The target was bacterial uridine kinase.

Target sequence: MIQSRYQAKIDTLLASGQRKLLGIVGPPGSGKSTLAQQIQQLYPQQSVVVPMDGYHLANCELARLGKAARKGAEDTFDSAGFAALIQRLKTQPTDETIYAPEFRRAIEEPIANAIPIQPQHQLIIVEGNYLLLESGHWAQLPSLLDETWYVDVGHTLRESRLIQRHIQFGRSEAAAIEWVQSTDGPNARLIEASKSRADLLFTWE

Starting binder, a 75-residue minibinder: SEEELQAENEEMKEVILAKFEAEFPDEFADAIAALENAEDPLEGIQGVFAAVDASGNPDAKDLLNRIAQDFVYSD

Predicted starting complex, target first:
């Protein structure tokens, strides 16, 4: 469960009576998806999670662009499409359901139109790595979000958790360390540099 | 939670089964059968990692690493 000080901030957003878009930002392995889900579970009828991961470019397009090896980097998403969806959510008509895509690990692809967003959803929980970047179409997002939280997990702790996950799958410690260091989100530093632009630094404590 | 980790391991098991059956139906058949029948999905997953490492097959290694990345970096 999240600490009461964070729940109080969400209660304040909901008390406005207007739709609010809350951005949950953090590097891979920080727990940002878990946080988004915990918030949604506290407000199950009033909120919905809209993940950035649904905007991954399809694998065939990544191959066409020569970017398959860099899947997950900030330039391997349809960031303009994501920004356009967020703009639609700010002005959603009362007679419209908006549909967001969802990333499916089973096929490693996004599935269009998988997440229904209803006009009565007062809290839109937008979660993703790149919501606070200052370049490209990502730069449009901070002005569209009403509040942003960065999930602040120390770099050493996050790295240790990723290494332990690989060890659990049976890799040697040396192989797990090498894997994480060579593949730890090509943009983990880029994402961590965006931390100071968040409205709130969330900690799991 | 422990339930969440178990659900993750079950999902990872199903992805490995589907992908390896499709792309490597013969080469890893023993490890895949062990994964399918394992009481603890994590033990079966470990067996597939060991078999792929022993094989030296770069395509199988790539596939397994992409799957692992999806389940290690789950948010």
């Amino acid at each position: 469960m999240i600490q009461s000080r964070y729940q109080a901030k969400i209660d304040t957003l909901l008390a406005s009576g207007q739709r609010k878009l809350l951005g949950i930002v953090g590097p891979p392995g920080s727990g940002k998806s878990t946080l988004a889900q915990q918030i949604q579970q506290l407000y199950p009828q009033q909120s919905v999670v809209v993940p950035m991961d649904g905007y991954h470019l399809a694998n065939c397009e990544l191959a066409r662009l020569g970017k398959a090896a860099r899947k997950g980097a900030e330039d391997t998403f349809d960031s303009a499409g994501f920004a356009a969806l967020i703009q639609r959510l700010k002005t959603q008509p009362t007679d419209e359901t908006i549909y967001a895509p969802e990333f499916r690990r089973a096929i490693e692809e996004p599935i269009a139109n998988a997440i229904p967003i209803q006009p009565q959803h007062q809290l839109i929980i937008v979660e993703g790595n790149y919501l606070l970047l200052e370049s490209g179409h990502w730069a449009q997002l901070p002005s569209l979000l009403d509040e942003t939280w960065y999930v602040d997990v120390g770099h050493t702790l996050r790295e240790s958790r990723l290494i332990q996950r690989h060890i659990q799958f049976g890799r040697s410690e040396a192989a797990a360390i090498e894997w994480v260091q060579s593949t730890d989100g090509p943009n983990a530093r880029l994402i961590e540099a965006s931390k100071s632009r968040a409205d709130l630094l969330f900690t799991w404590e | 939670s422990e339930e969440e980790l178990q659900a993750e391991n079950e999902e990872m098991k199903e992805v490995i089964l589907a992908k390896f059956e499709a792309e490597f139906p013969d080469e890893f058949a023993d490890a895949i059968a062990a994964l399918e029948n394992a009481e603890d999905p994590l033990e079966g997953i470990q067996g597939v990692f060991a078999a792929v490492d022993a094989s030296g097959n770069p395509d199988a290694k790539d596939l397994l690493n992409r799957i692992a990345q999806d389940f290690v970096y789950s948010d």

All structures were modelled, and each replacement's effect on binding was computed rather than measured.

## Mutant 1: Y73D

Y73D was predicted to be severely damaging. In the starting design, the first template, this helix 4 tyrosine lay against target P28, L162 and D184 and hydrogen-bonded to the D184 backbone. The mutant could not be placed reliably, possibly because a carboxylate was poorly suited to nonpolar neighbours and a nearby acid.

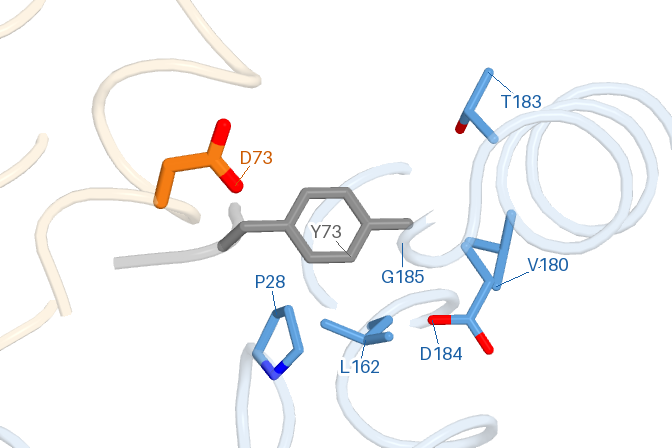
Y73D overlaid on the template's pose near target P28, L162 and D184, with the old side chain gray, the new one orange and target residues blue. Only one of the repeated predictions is pictured each time, with dashes for its possible hydrogen bonds; a bond that most other predictions lack is treated as absent in the text.

## Mutant 2: V72E

Predicted binding was far weaker with V72E. The helix 4 valine had nestled among target L162, R165, H166 and F169, whereas the glutamate gave no dependable binding mode. Despite the nearby arginine, this site probably suited a compact hydrophobic group better than a longer, charged one.

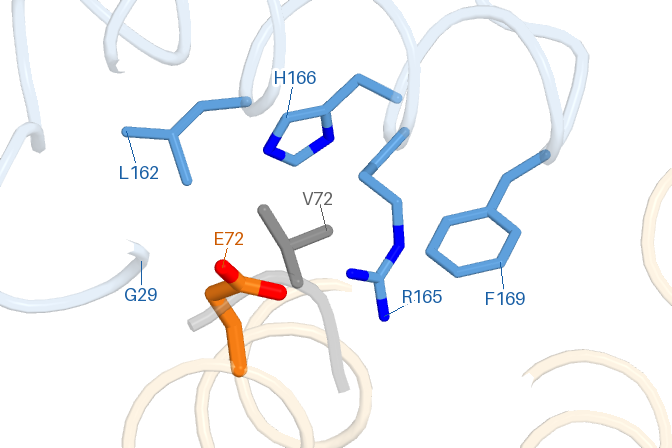
V72E overlaid on the template's pose beside target L162, R165, H166 and F169.

## Mutant 3: N9L

N9L, in helix 1, made predicted binding much stronger and became the template. Asparagine had only grazed target F169, but leucine packed against it, plausibly giving the aromatic ring a better nonpolar partner. Binder L5 also reached target Q168 and F169, and binder E8 formed a salt bridge with target R165. In helix 3, binder Q46 and F49 left F169, and Q46 lost its hydrogen bond to the Q168 backbone.

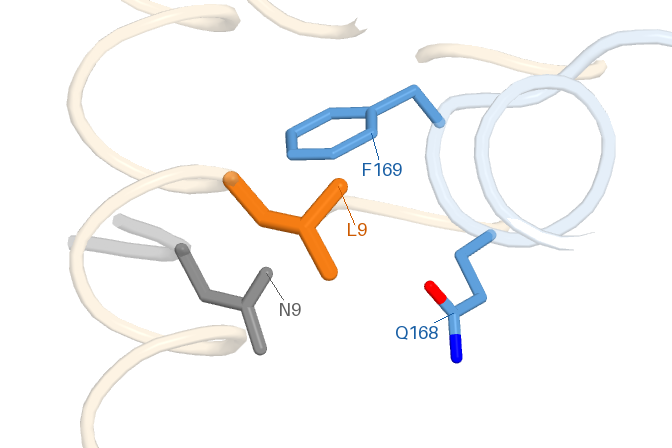
N9L beside target Q168 and F169.

## Mutant 4: V15R

V15R was predicted to be tolerated, and the template was retained. Like the helix 1 valine, arginine touched target A106. It added a hydrogen bond to the backbone of target R105 and a salt bridge to target E108, which binder K19 also engaged. Repulsion from the positively charged R105 may have offset these gains.

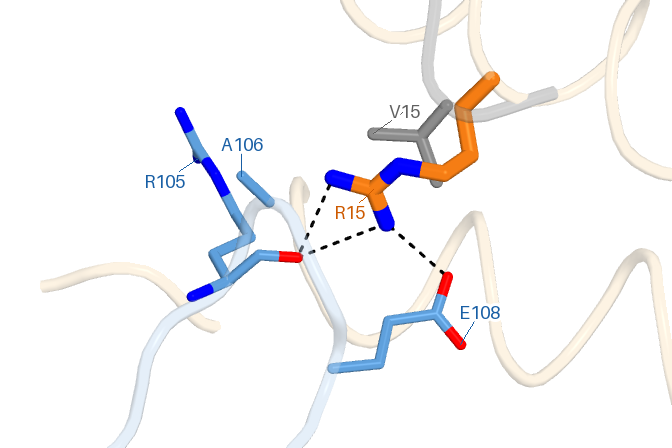
V15R beside target R105, A106 and E108.

## Mutant 5: E11L

Predicted binding was essentially unchanged by E11L, which was not kept. This helix 1 position exchanged a salt bridge with target R105 for packing on target A106. The ion pair thus appeared replaceable, perhaps because binder E8 could also pair with R105.

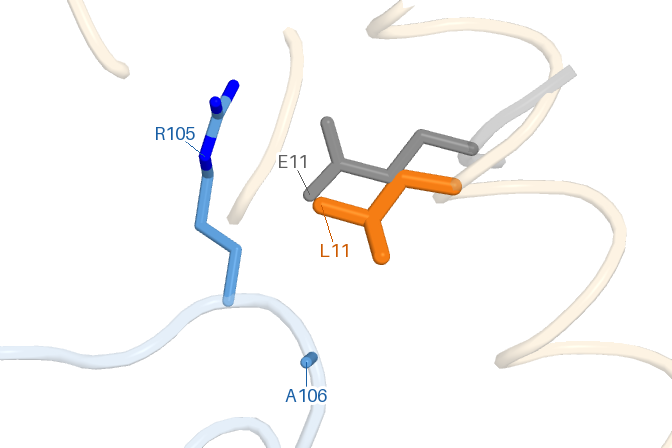
E11L beside target R105 and A106.

## Mutant 6: L5M

L5M was predicted to be neutral, so leucine stayed. Both side chains rested on target Q168 and F169, suggesting that either hydrophobic shape served near the start of helix 1.

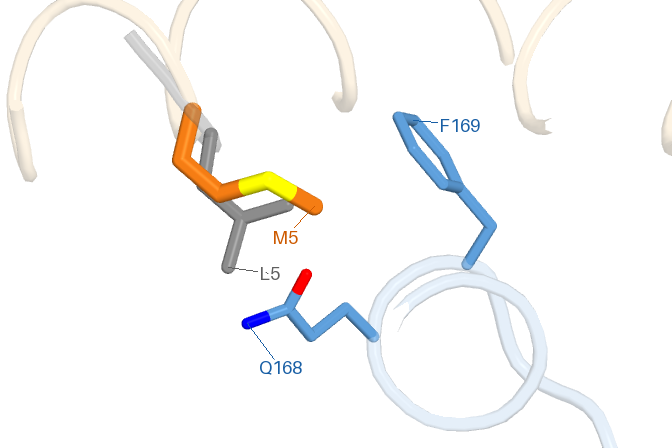
L5M beside target Q168 and F169.

## Mutant 7: L42M/Y73Q

L42M/Y73Q left predicted binding about the same and was not adopted. In helix 3, methionine met target Q168, which leucine had only brushed. Glutamine at binder position 73 still touched target P28 but lost the tyrosine's packing on L162, H166 and D184 and its hydrogen bond to H166. Unless methionine compensated, the ring was dispensable, pointing to aspartate's charge or shortness as the problem in Y73D.

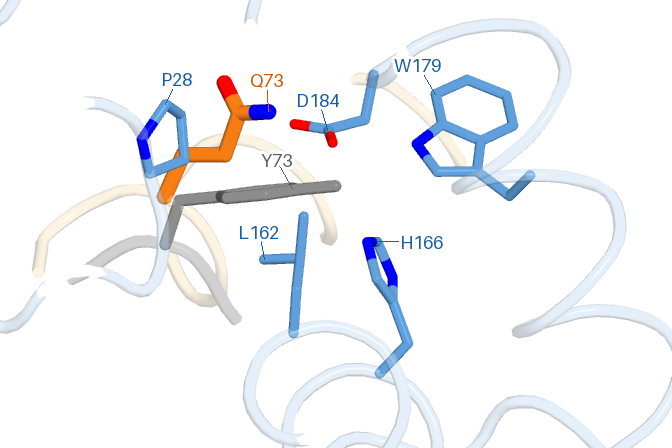
Y73Q beside target P28, L162, H166 and D184.

## Mutant 8: E11M/R66K

The pair E11M/R66K was predicted to be tolerated, without displacing the template. Methionine lay against target R105 and A106, giving up the salt bridge to R105. In helix 4, lysine kept the arginine's contact with target K71 but not its salt bridge to target E108. Binder D70 newly paired with K71, which may have compensated.

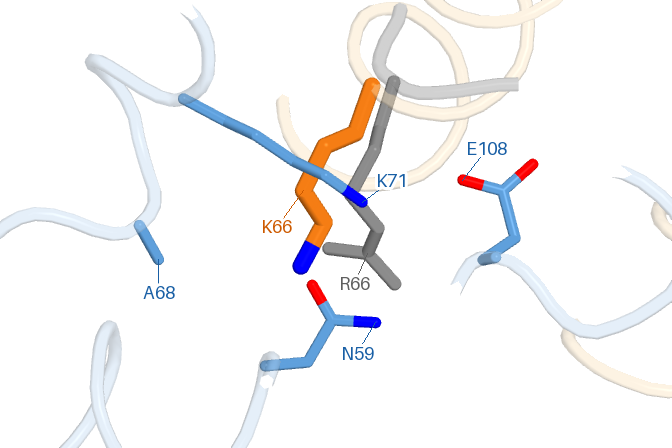
R66K beside target K71 and E108.

## Mutant 9: I67H/V72Y

With I67H/V72Y, both in helix 4, predicted binding was much weaker, and the pair was discarded. Histidine hydrogen-bonded to target E108, which isoleucine had scarcely reached, while binder R66 lost its salt bridge there. Tyrosine retained the valine's packing on target H166 and F169 but lost its contacts with R165, and binder Y73 came away from H166. The larger ring may have fitted poorly, although this mutant could not separate the two effects.

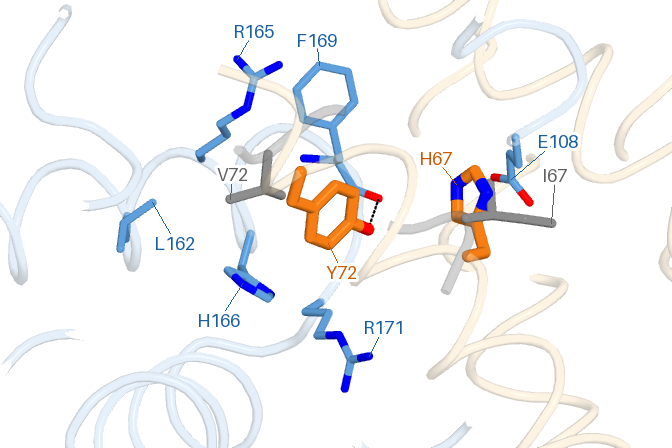
I67H/V72Y with target E108, R165, H166 and F169.

## Mutant 10: F49N

F49N made no appreciable difference to predicted binding and was not carried forward. The helix 3 phenylalanine had covered target G170 and R171, whereas asparagine hydrogen-bonded to the G170 backbone. This loop seemed to accept either a polar or an aromatic partner.

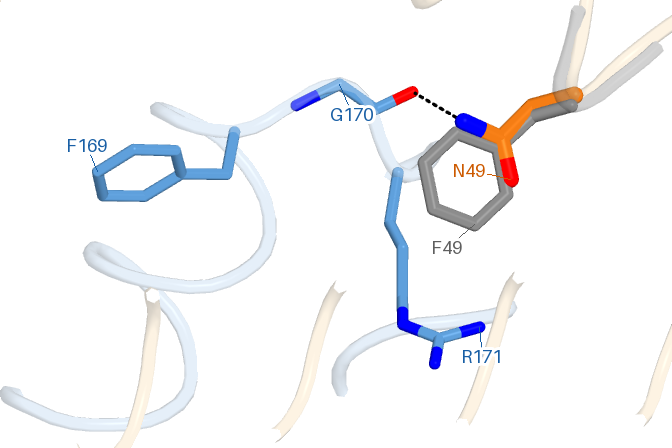
F49N beside target G170 and R171.

## Mutant 11: I67H

On its own, I67H was predicted to be damaging and was rejected. Histidine packed against target E108 and hydrogen-bonded to it, where isoleucine had made little contact, so the contacts did not explain the decline. The greater loss in mutant 9 suggested that V72Y had done additional harm.

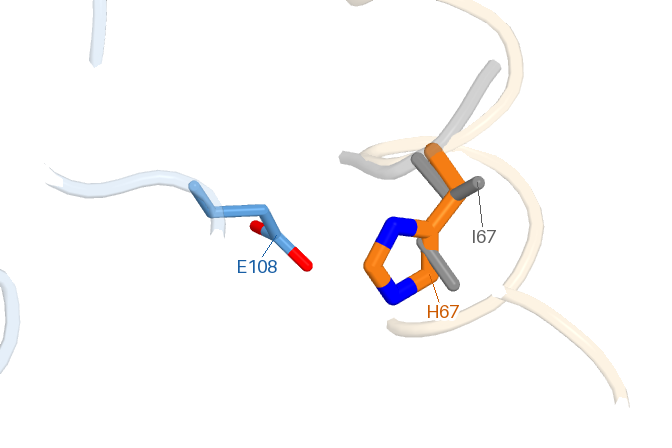
I67H beside target E108.

## Mutant 12: Q69E/D70M

Predicted binding was weaker for Q69E/D70M, so the template stood. In helix 4, glutamate touched target W179, whereas glutamine had only skimmed target K71. Methionine removed the aspartate's like-charge encounter with target E108 and kept contact with R105, but left F103. Binder Y73 also lost its hold on target H166. Neither replacement could be blamed individually.

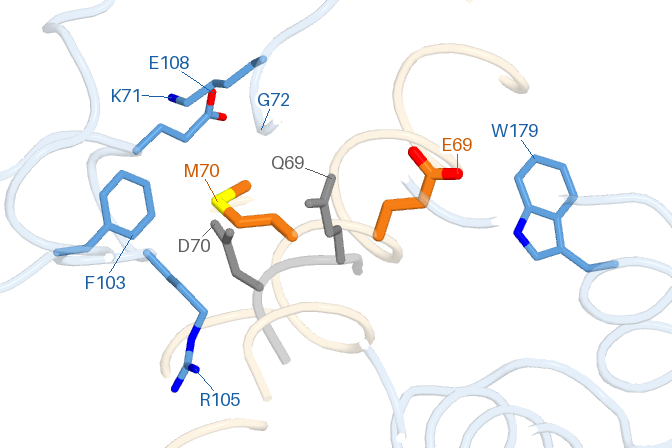
Q69E/D70M among target K71, F103, R105, E108 and W179.

## Mutant 13: A68N/Q69Y

A68N/Q69Y was predicted to be advantageous and became the template. Both original helix 4 residues had hardly reached the target. Asparagine now hydrogen-bonded to target H166 and R171, while tyrosine packed on target H56, K71 and G72 and hydrogen-bonded to H56. Binder K19 and D70 gained salt bridges to target E108 and K71, respectively. Larger side chains with polar tips probably filled unused space, though their separate contributions were unknown.

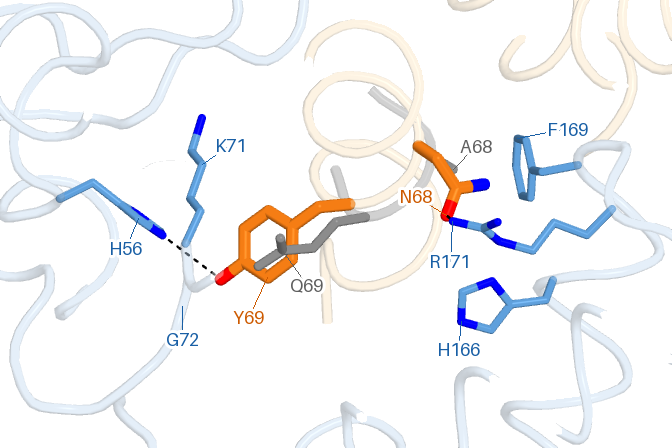
A68N/Q69Y among target H56, K71, G72, H166 and R171.

## Mutant 14: Q46N/F71Q

Q46N/F71Q weakened predicted binding greatly and was dropped. Binder Q46, in helix 3, had touched target G170. Binder F71, in helix 4, had packed against target R105 and F169, with its backbone hydrogen-bonded to R165. No reliable complex emerged for the mutant. Loss of the aromatic ring was a plausible cause, but neither replacement was tested alone.

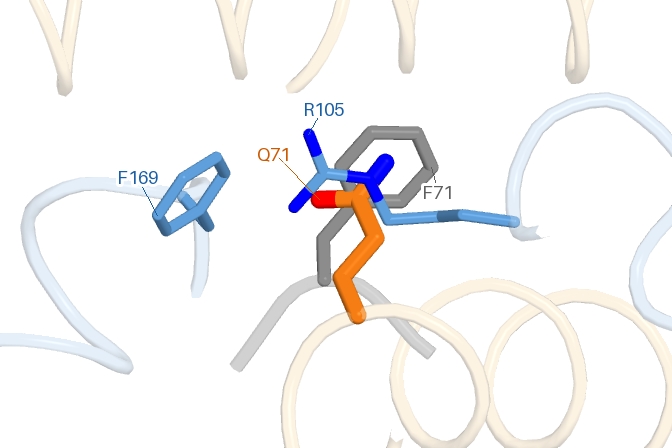
F71Q overlaid on the template's pose beside target R105 and F169.

## Mutant 15: D62I

Predicted binding was stronger with D62I, which became the template. The helix 4 aspartate had been at the fringe of target A69, whereas isoleucine packed on target A68. A nonpolar side chain presumably matched these alanines better than a charged one did.

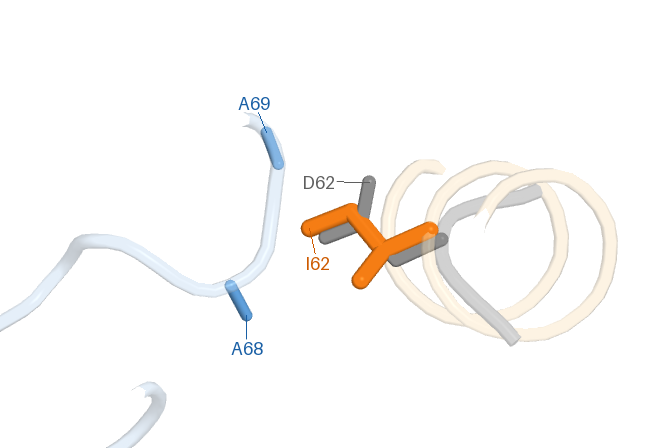
D62I beside target A68 and A69.

## Mutant 16: V15A

V15A was predicted to be damaging, and valine was retained. Valine had packed against target A106 and E108, but alanine barely reached E108, and binder K19 lost its salt bridge to that residue. Given that arginine had been tolerated, the position appeared to need enough bulk to reach the target loop.

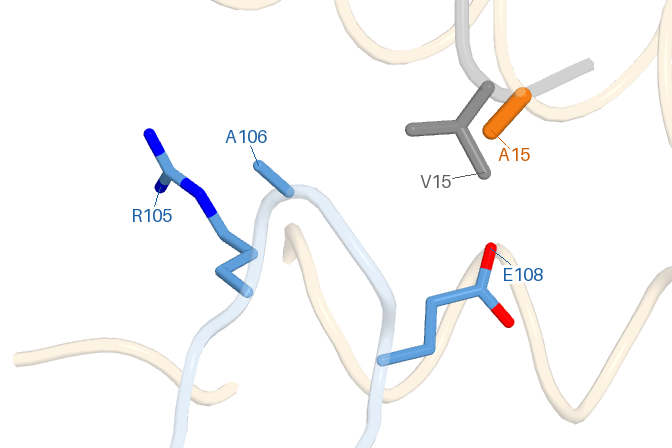
V15A beside target R105, A106 and E108.

## Final design and target preferences

The best design carried N9L/D62I/A68N/Q69Y, and its predicted binding was far stronger than that of the starting binder.

Final sequence: SEEELQAELEEMKEVILAKFEAEFPDEFADAIAALENAEDPLEGIQGVFAAVDASGNPDAKILLNRINYDFVYSD

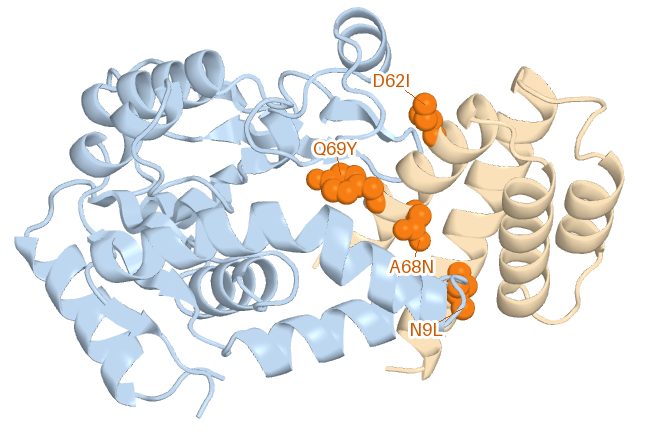
The final complex, with the target pale blue, the binder pale orange and the side chains that differ from the start as orange spheres.

The predictions favored hydrophobic cover for target F169, supplied by binder L5, L9, M12, L42, F71 and V72. Leucine at position 9 gave the largest gain, and compact valine was preferred at 72, against target R165 and H166. They also favored a nonpolar residue at binder position 62, facing target A68, and more bulk than alanine at 15, facing target A106 and E108. Binder N68 and Y69 were favored as a pair, offering hydrogen bonds to target H166, R171 and H56.

Binder positions 5, 11, 42, 49, 66 and 73 accepted some variation, and salt bridges gained or lost were a poor guide to the outcome. The predictions argued against aspartate at 73, glutamate and probably tyrosine at 72, histidine at 67 and alanine at 15, as well as the combinations Q69E/D70M and Q46N/F71Q.